A nanobody against the strand surface of HxsD

The nanobody in this study covers a surface built largely from β-strands on HxsD, a His-Xaa-Ser system protein from Enterobacterales. The site joins the target's amino terminus and the strand that follows it, where hydrophobic and polar side chains mingle, to a further stretch of strands and a loop bearing aspartates. Structures and outcomes here are all computed, so every verdict comes from a prediction and none from a laboratory measurement.

Target sequence: MFIKTIEKTNHSELVVRNSLYWMSAYTRWQLGADDNDWIVSFESFDDTIKFEFERRLNDYKLREAHQSHTGHIRASIISTVLRSIDARLTE

Starting nanobody: QVQLVETGGGLVQPGGSLRLSCTASGFTVGDYWMNWVRQAPGKGLEWLSGIRGKSGRRYYVDSVKGRFTISRDNAKNTLYLQMNSLQPDDTAVYFCARVSTEDDDDVSELGYWGQGTQVTVSS

Residues are numbered sequentially along each chain, without an antibody numbering scheme. In the starting model the third of the binder's three variable loops, CDR3, runs alongside the target's first strand, with binder Asp106, Ser108 and Leu110 forming backbone hydrogen bonds to target Thr5, Ile3 and Met1, respectively. Binder framework residues Val37, Leu45, Trp47 and Trp113 gather around target Met1, while CDR2 faces target Asp34 and Asp37. Each candidate is made by a script from the running best, which at first is the starting nanobody.

The first candidate carries V107T in CDR3 and scores about level with the start. Binder Val107 rests against target Phe2, Lys4 and Phe45. Threonine has nearly the same shape, with a hydroxyl in place of one methyl group, and it gives up Phe2 while adding a hydrogen bond to Lys4. The gain and loss appear to balance, and the swap is not kept.

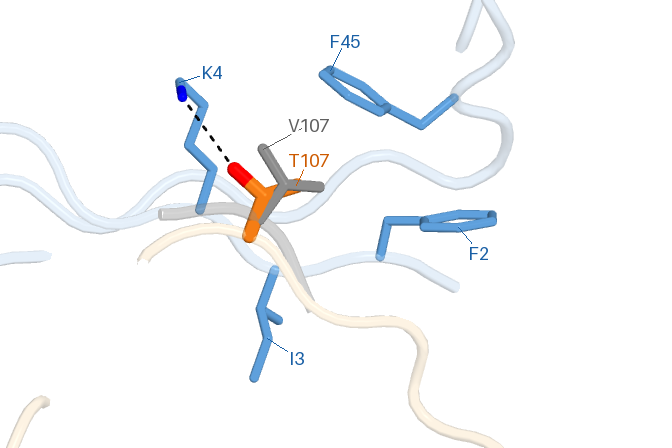
V107T beside target Phe2, Ile3, Lys4 and Phe45, with the old side chain in gray, the new one in orange and target residues in blue. In every panel, a dashed line is a polar contact in that particular model; the text follows the consensus of the predictions, so the two can differ.

R57M/Y59F/E109Q is predicted to diminish binding greatly. In CDR2, binder Arg57 forms a salt bridge with target Asp34 and binder Tyr59 hydrogen-bonds to target Asp37, while Glu109 in CDR3 lies against target Phe2. Methionine lacks the charge and phenylalanine the hydroxyl that suit the acidic patch, which may account for the loss. The candidate cannot be placed reliably on the target, however, and no one swap can be singled out.

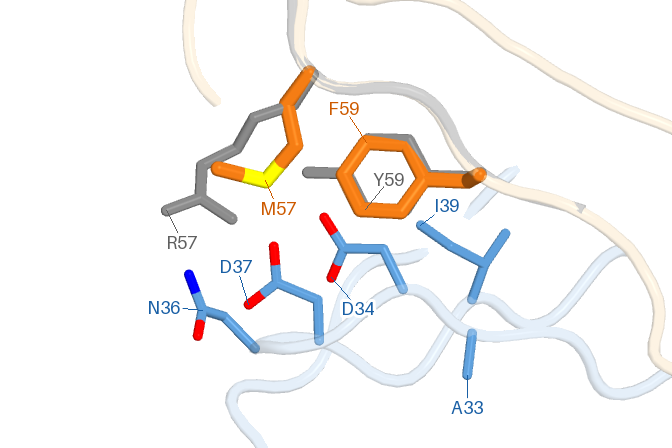
Y59F and R57M overlaid on the earlier pose, near target Asp34, Asp37 and Ile39.

With R52N alone, the nanobody scores far below the running best. Binder Arg52, in CDR2, only grazes target Thr5 and Asp37, yet the asparagine variant yields no dependable complex. Such light contacts do not explain so large an effect. Arginine's reach or its positive charge near the aspartates may matter, or it may support the binder's own loops.

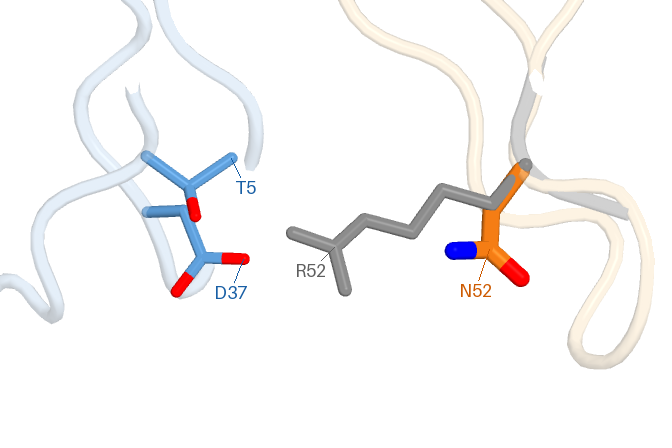
R52N overlaid on the earlier pose, near target Thr5 and Asp37.

The pair V107T/S108P is expected to reduce affinity sharply. Its position on the target is uncertain, and since V107T alone makes little difference, suspicion falls on the proline. Binder Ser108 pairs with target Ile3 through the backbone. Proline has no amide hydrogen to donate and restricts the chain's shape, so it probably disrupts this strand-like pairing.

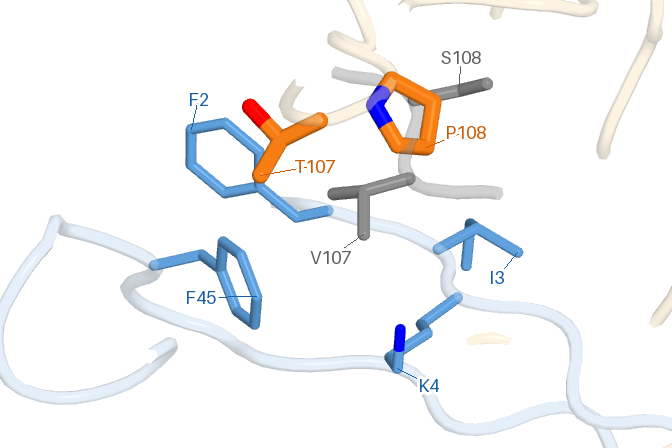
V107T and S108P overlaid on the earlier pose, beside target Phe2, Ile3, Lys4 and Phe45.

S108Y scores above the start and becomes the running best. Binder Tyr108 keeps the backbone hydrogen bond to target Ile3, while elsewhere binder Tyr59 loses its packing against target Asp37. These contacts offer no clear reason for the gain. One possibility is that tyrosine, which is comfortable in β-strands, steadies the extended shape of CDR3.

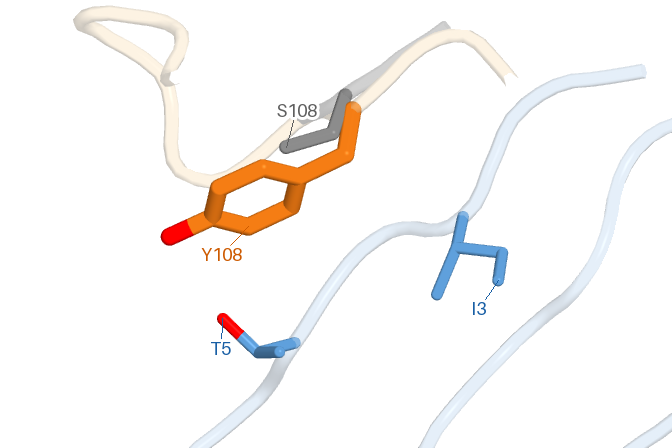
S108Y beside target Ile3 and Thr5.

Built on the Tyr108 design, R52A/V107E is predicted to diminish binding severely. No trustworthy arrangement of the complex emerges. Alanine removes the binder arginine that brushes target Thr5, and glutamate puts a charge where valine lies against target Phe2, Lys4 and Phe45. The lysine might welcome an acid, but the two aromatic rings probably do not, and losing Arg52 could be enough by itself.

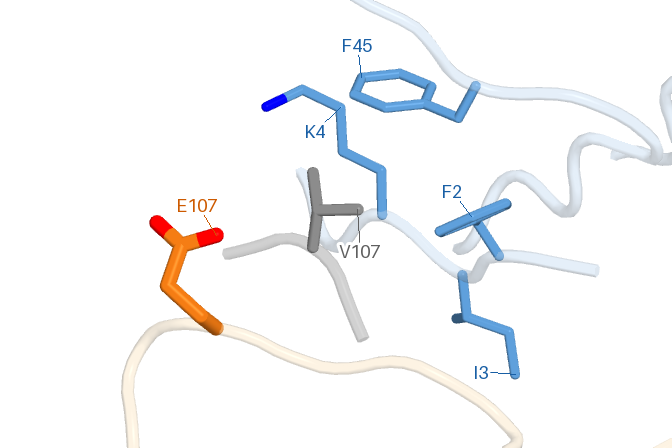
V107E overlaid on the earlier pose, beside target Phe2, Lys4 and Phe45.

The candidate W33Y/V107D scores far below the running best. Binder Trp33, in CDR1, covers target Ile3, Thr5 and Ile39, and tyrosine offers that mostly nonpolar patch a smaller ring with a polar tip. Aspartate at binder position 107 would bring a charge close to the target's phenylalanines. Either could be costly, and the modelled placement is too uncertain to tell them apart.

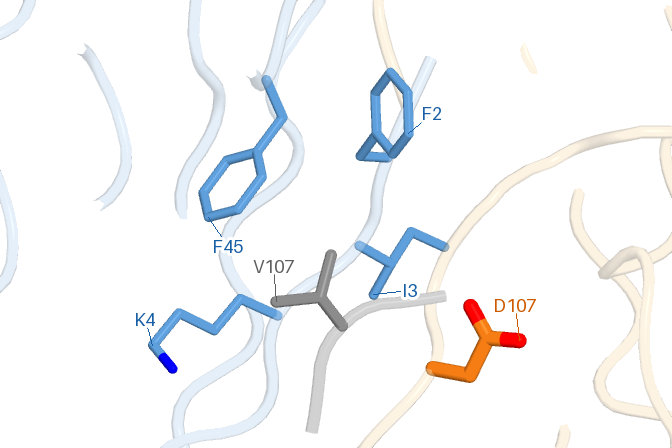
V107D overlaid on the earlier pose, beside target Phe2, Lys4 and Phe45.

Three CDR3 swaps, D105K/D106S/L110Q, are together expected to reduce affinity by a wide margin. Binder Asp105 has no lasting partner on the target, and Asp106 bonds to target Thr5 through the backbone. Binder Leu110 both pairs with the backbone of target Met1 and nestles against Met1 and Ile3. A polar glutamine in that hydrophobic cluster is a plausible cause, although the altered loop charge may contribute and there is no reliable complex to inspect.

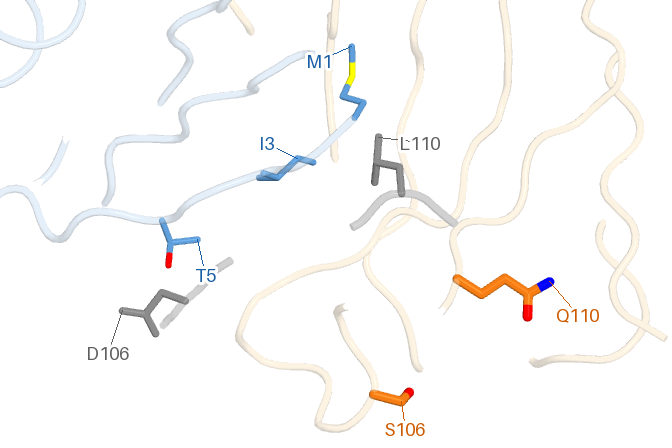
D106S and L110Q overlaid on the earlier pose, near target Met1, Ile3 and Thr5.

R58K leaves predicted binding essentially unchanged. At this CDR2 position, arginine and lysine carry the same charge and both merely skim target Ala33 and Asp34. A backbone hydrogen bond from binder Trp47 to target Gln30 disappears at no evident cost. The running best retains Arg58.

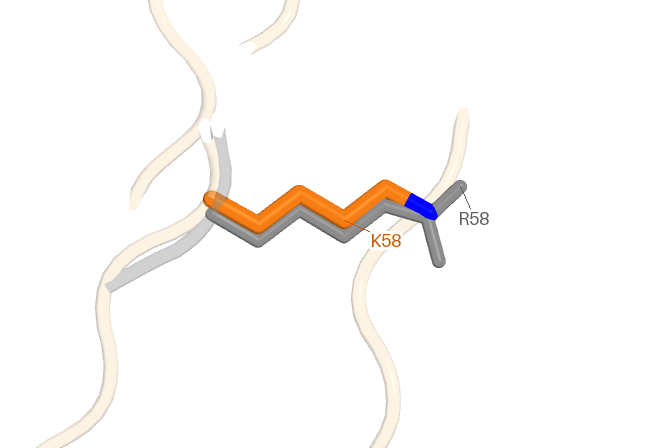
R58K, with no target residue near enough to be drawn.

For R52L/D105E/Y108F, the prediction is greatly diminished binding. Binder Phe108 preserves the backbone bond to target Ile3, and position 105 still has no steady partner. Leu52 loses the arginine's light touch on target Thr5, binder Asp106 loses its backbone bond to that same residue, and binder Leu45 comes away from target Met1. The interface thus seems to loosen at both ends of the strand. Removal of Arg52 is a likely contributor, given R52N, but is not isolated here.

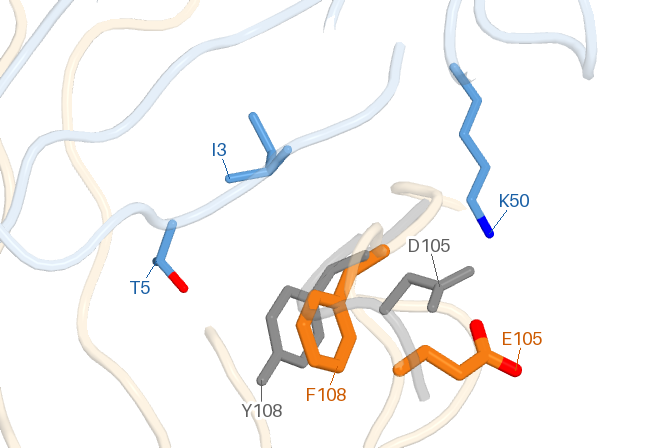
Y108F and D105E with target Ile3, Thr5 and Lys50.

N35V/Y108G scores far below the running best. Binder Asn35, in CDR1, just reaches target Ile3, whereas valine makes no steady contact. Gly108 still bonds to the Ile3 backbone, but binder Leu45 and Trp113 both lose their hold on target Met1. Glycine may leave CDR3 too flexible, or valine may disturb the packing nearby. In either case, keeping that backbone bond is not sufficient.

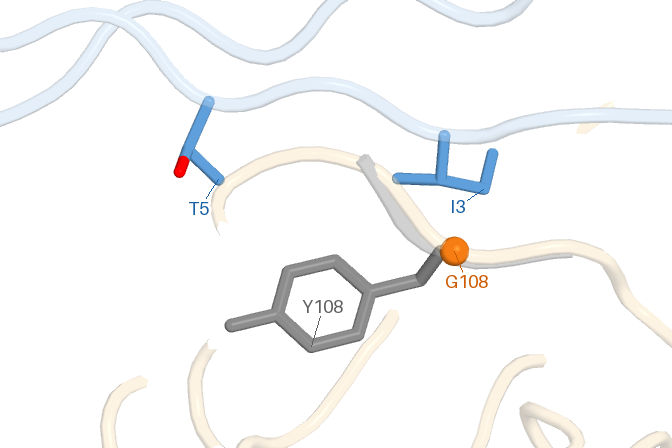
Y108G beside target Ile3 and Thr5.

The combination R52N/R57S/D106N is expected to reduce affinity steeply. In the running best, binder Arg57 forms salt bridges with both target Asp34 and Asp37, which a short, neutral serine cannot reproduce. Asparagine at binder position 106 could in principle keep the backbone bond to target Thr5, but the candidate finds no convincing position on the target. Because R52N is already damaging alone, the result says little about its companions.

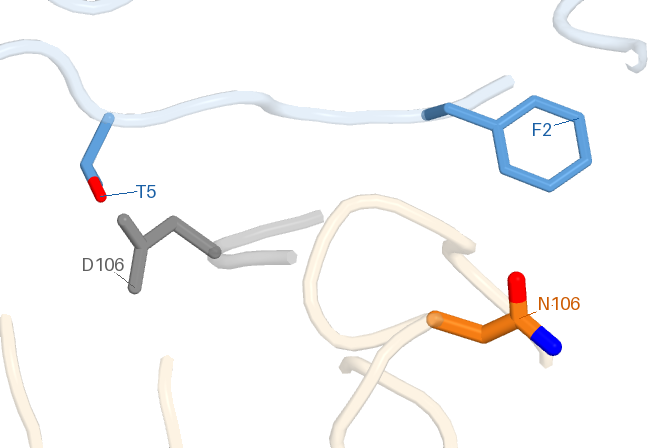
D106N overlaid on the earlier pose, near target Phe2 and Thr5.

W33F/D105G is predicted to boost binding, and both swaps join Tyr108 in the running best. Binder Phe33 stays against target Ile3 and Ile39 but gives up the tryptophan's contact with Thr5, while Gly105, like the aspartate, has no steady partner. Binder Tyr108 now leans on target Ile3, and binder Tyr59 again lies against target Asp37. In exchange, binder Trp47 loses its bond to target Gln30 and binder Val107 leaves target Phe2. A compact nonpolar ring may fit the isoleucines better, or glycine may let CDR3 settle, and the two effects cannot be separated.

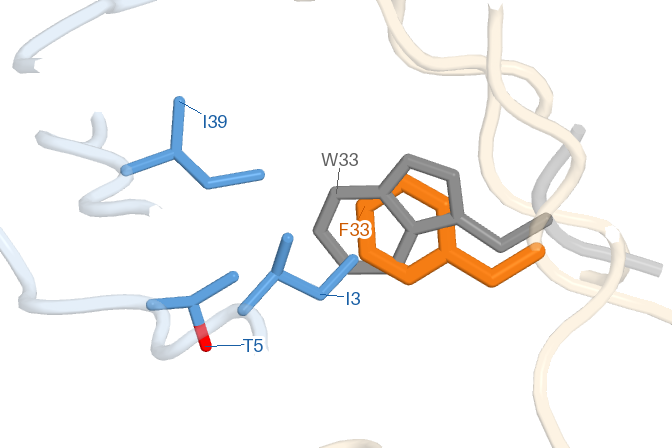
W33F beside target Ile3, Thr5 and Ile39.

Adding R58K/D104R gives a candidate that scores on a par with the running best and is not carried forward. Binder Lys58 skims target Ala33 and Asp34 as the arginine does, and CDR3 position 104 has no lasting target contact with either charge. Binder Asp106 gains some packing against target Lys4, without apparent benefit. Both swapped positions seem peripheral.

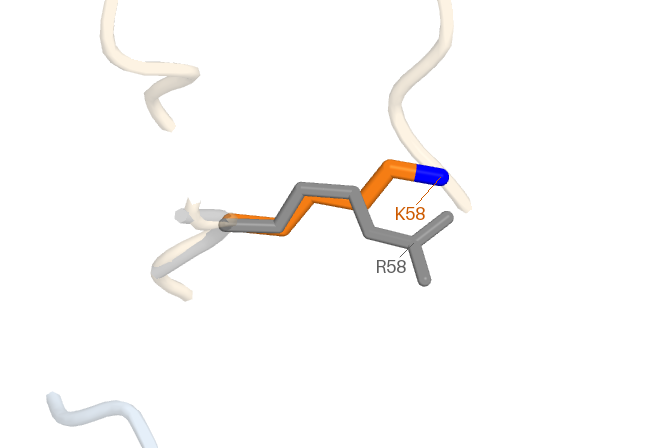
R58K, shown without target residues because none lies close enough.

K54R/R58K/V107T has little effect on expected affinity, so the running best stands. The two CDR2 swaps conserve charge at positions with little or no target contact. Binder Thr107 exchanges valine's packing against target Lys4 for a hydrogen bond and stays against target Phe45, apparently another even trade.

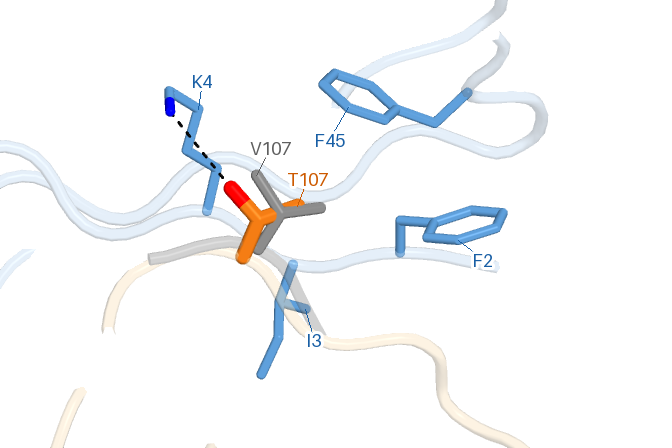
V107T beside target Phe2, Ile3, Lys4 and Phe45.

With V107T/Y108D/G111A, binding is predicted to diminish greatly. Binder Tyr108 by now contributes packing against target Ile3 as well as its backbone bond, and aspartate is a poor match for both an isoleucine and a strand. Binder Gly111 has no steady target contact, but alanine there could constrain CDR3. Since Thr107 is tolerated in other candidates, these two swaps are the likelier causes, though the complex is too uncertain to show what happens.

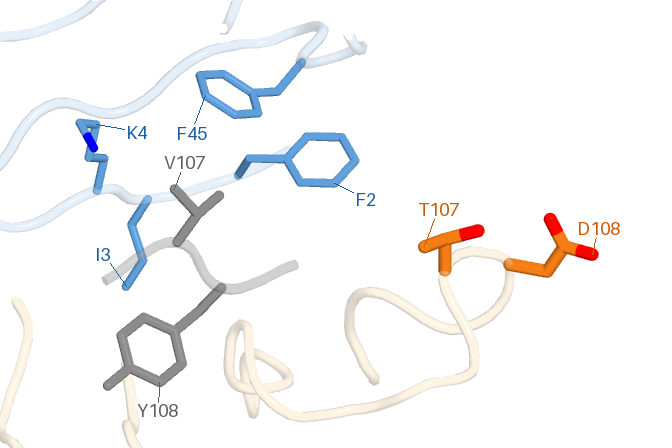
Y108D and V107T overlaid on the earlier pose, beside target Phe2, Ile3, Lys4 and Phe45.

G30S/V99T/V107T is expected to enhance affinity, and all three swaps enter the running best. Binder Ser30, in CDR1, has no steady contact, like the glycine before it, and Thr99, in CDR3, touches target Ile3 as lightly as valine does. Thr107 again hydrogen-bonds to target Lys4 and rests on target Phe45, while binder Tyr59 gains contact with target Thr5. As V107T brings no gain in earlier candidates, the benefit may come from loop adjustments around positions 30 or 99, or from the combination.

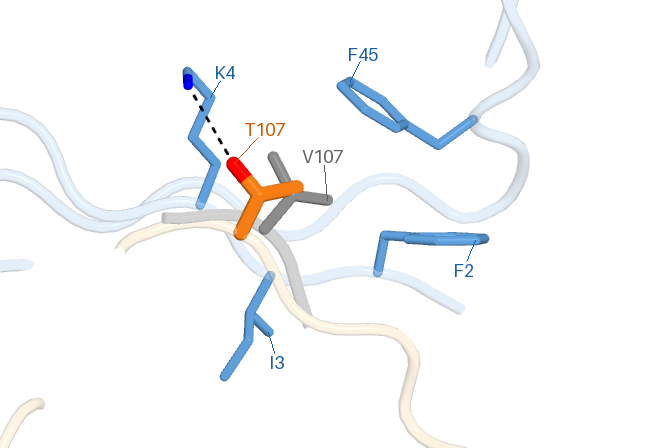
V107T with target Phe2, Ile3, Lys4 and Phe45.

N35S/R57H scores far below the running best and is set aside. Binder Ser35 keeps the asparagine's slight contact with target Ile3. His57, however, only brushes target Asp34 and Asn36, where arginine forms salt bridges with Asp34 and Asp37. Histidine is shorter and mostly uncharged at neutral pH, so the lost ion pairs are the likeliest explanation, although N35S may share in the effect.

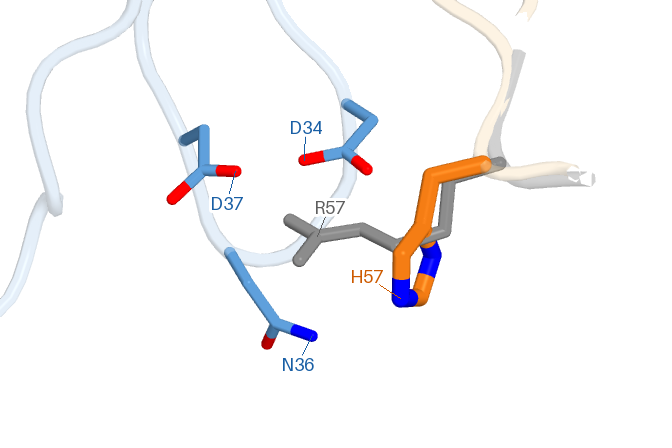
R57H near target Asp34, Asn36 and Asp37.

The best design overall carries G30S/W33F/V99T/D105G/V107T/S108Y. It scores far above the starting nanobody, and its interface is predicted with confidence.

Final nanobody: QVQLVETGGGLVQPGGSLRLSCTASGFTVSDYFMNWVRQAPGKGLEWLSGIRGKSGRRYYVDSVKGRFTISRDNAKNTLYLQMNSLQPDDTAVYFCARTSTEDDGDTYELGYWGQGTQVTVSS

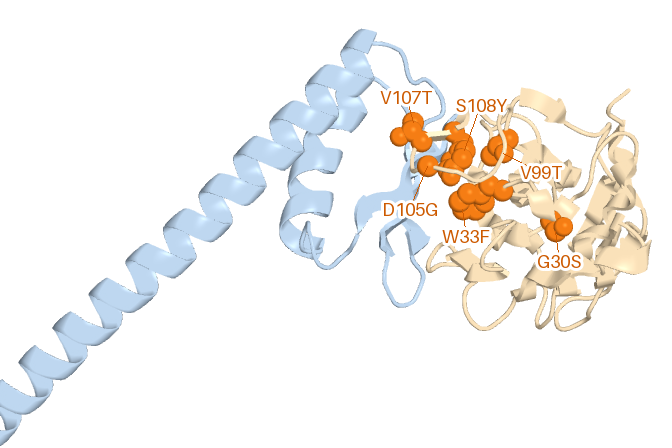
The whole final complex, with the target in pale blue, the binder in pale orange and side chains that differ from the start as orange spheres.

The predictions favor a binder whose CDR3 pairs with the target's first strand, using the backbones of positions 106, 108 and 110 to meet target Thr5, Ile3 and Met1. Tyrosine is the preferred residue tried at 108, and valine or threonine suits 107, beside target Lys4 and Phe45. Hydrophobic binder side chains surround target Met1, with Leu110 joining Val37, Leu45, Trp47 and Trp113, and an aromatic ring at 33, phenylalanine in the best design, covers target Ile3, Thr5 and Ile39. The framework also links binder Tyr60 to the backbone of target Ala33 and binder Asp62 to target Arg17, although no swap tests any framework contact.

Facing target Asp34 and Asp37, the predictions favor binder Arg57 and Tyr59, supported by Arg52, which looks marginal at first but hydrogen-bonds to target Thr5 in the final model. Binder positions 54, 58 and 104 tolerate the swaps tried. The clearest things to avoid are replacing Arg52 and putting proline at 108. On the less direct evidence of combined swaps, the predictions also disfavor losing the charge at 57, acids at 107 or 108, glycine at 108, changes to Asn35 and a polar side chain at 110.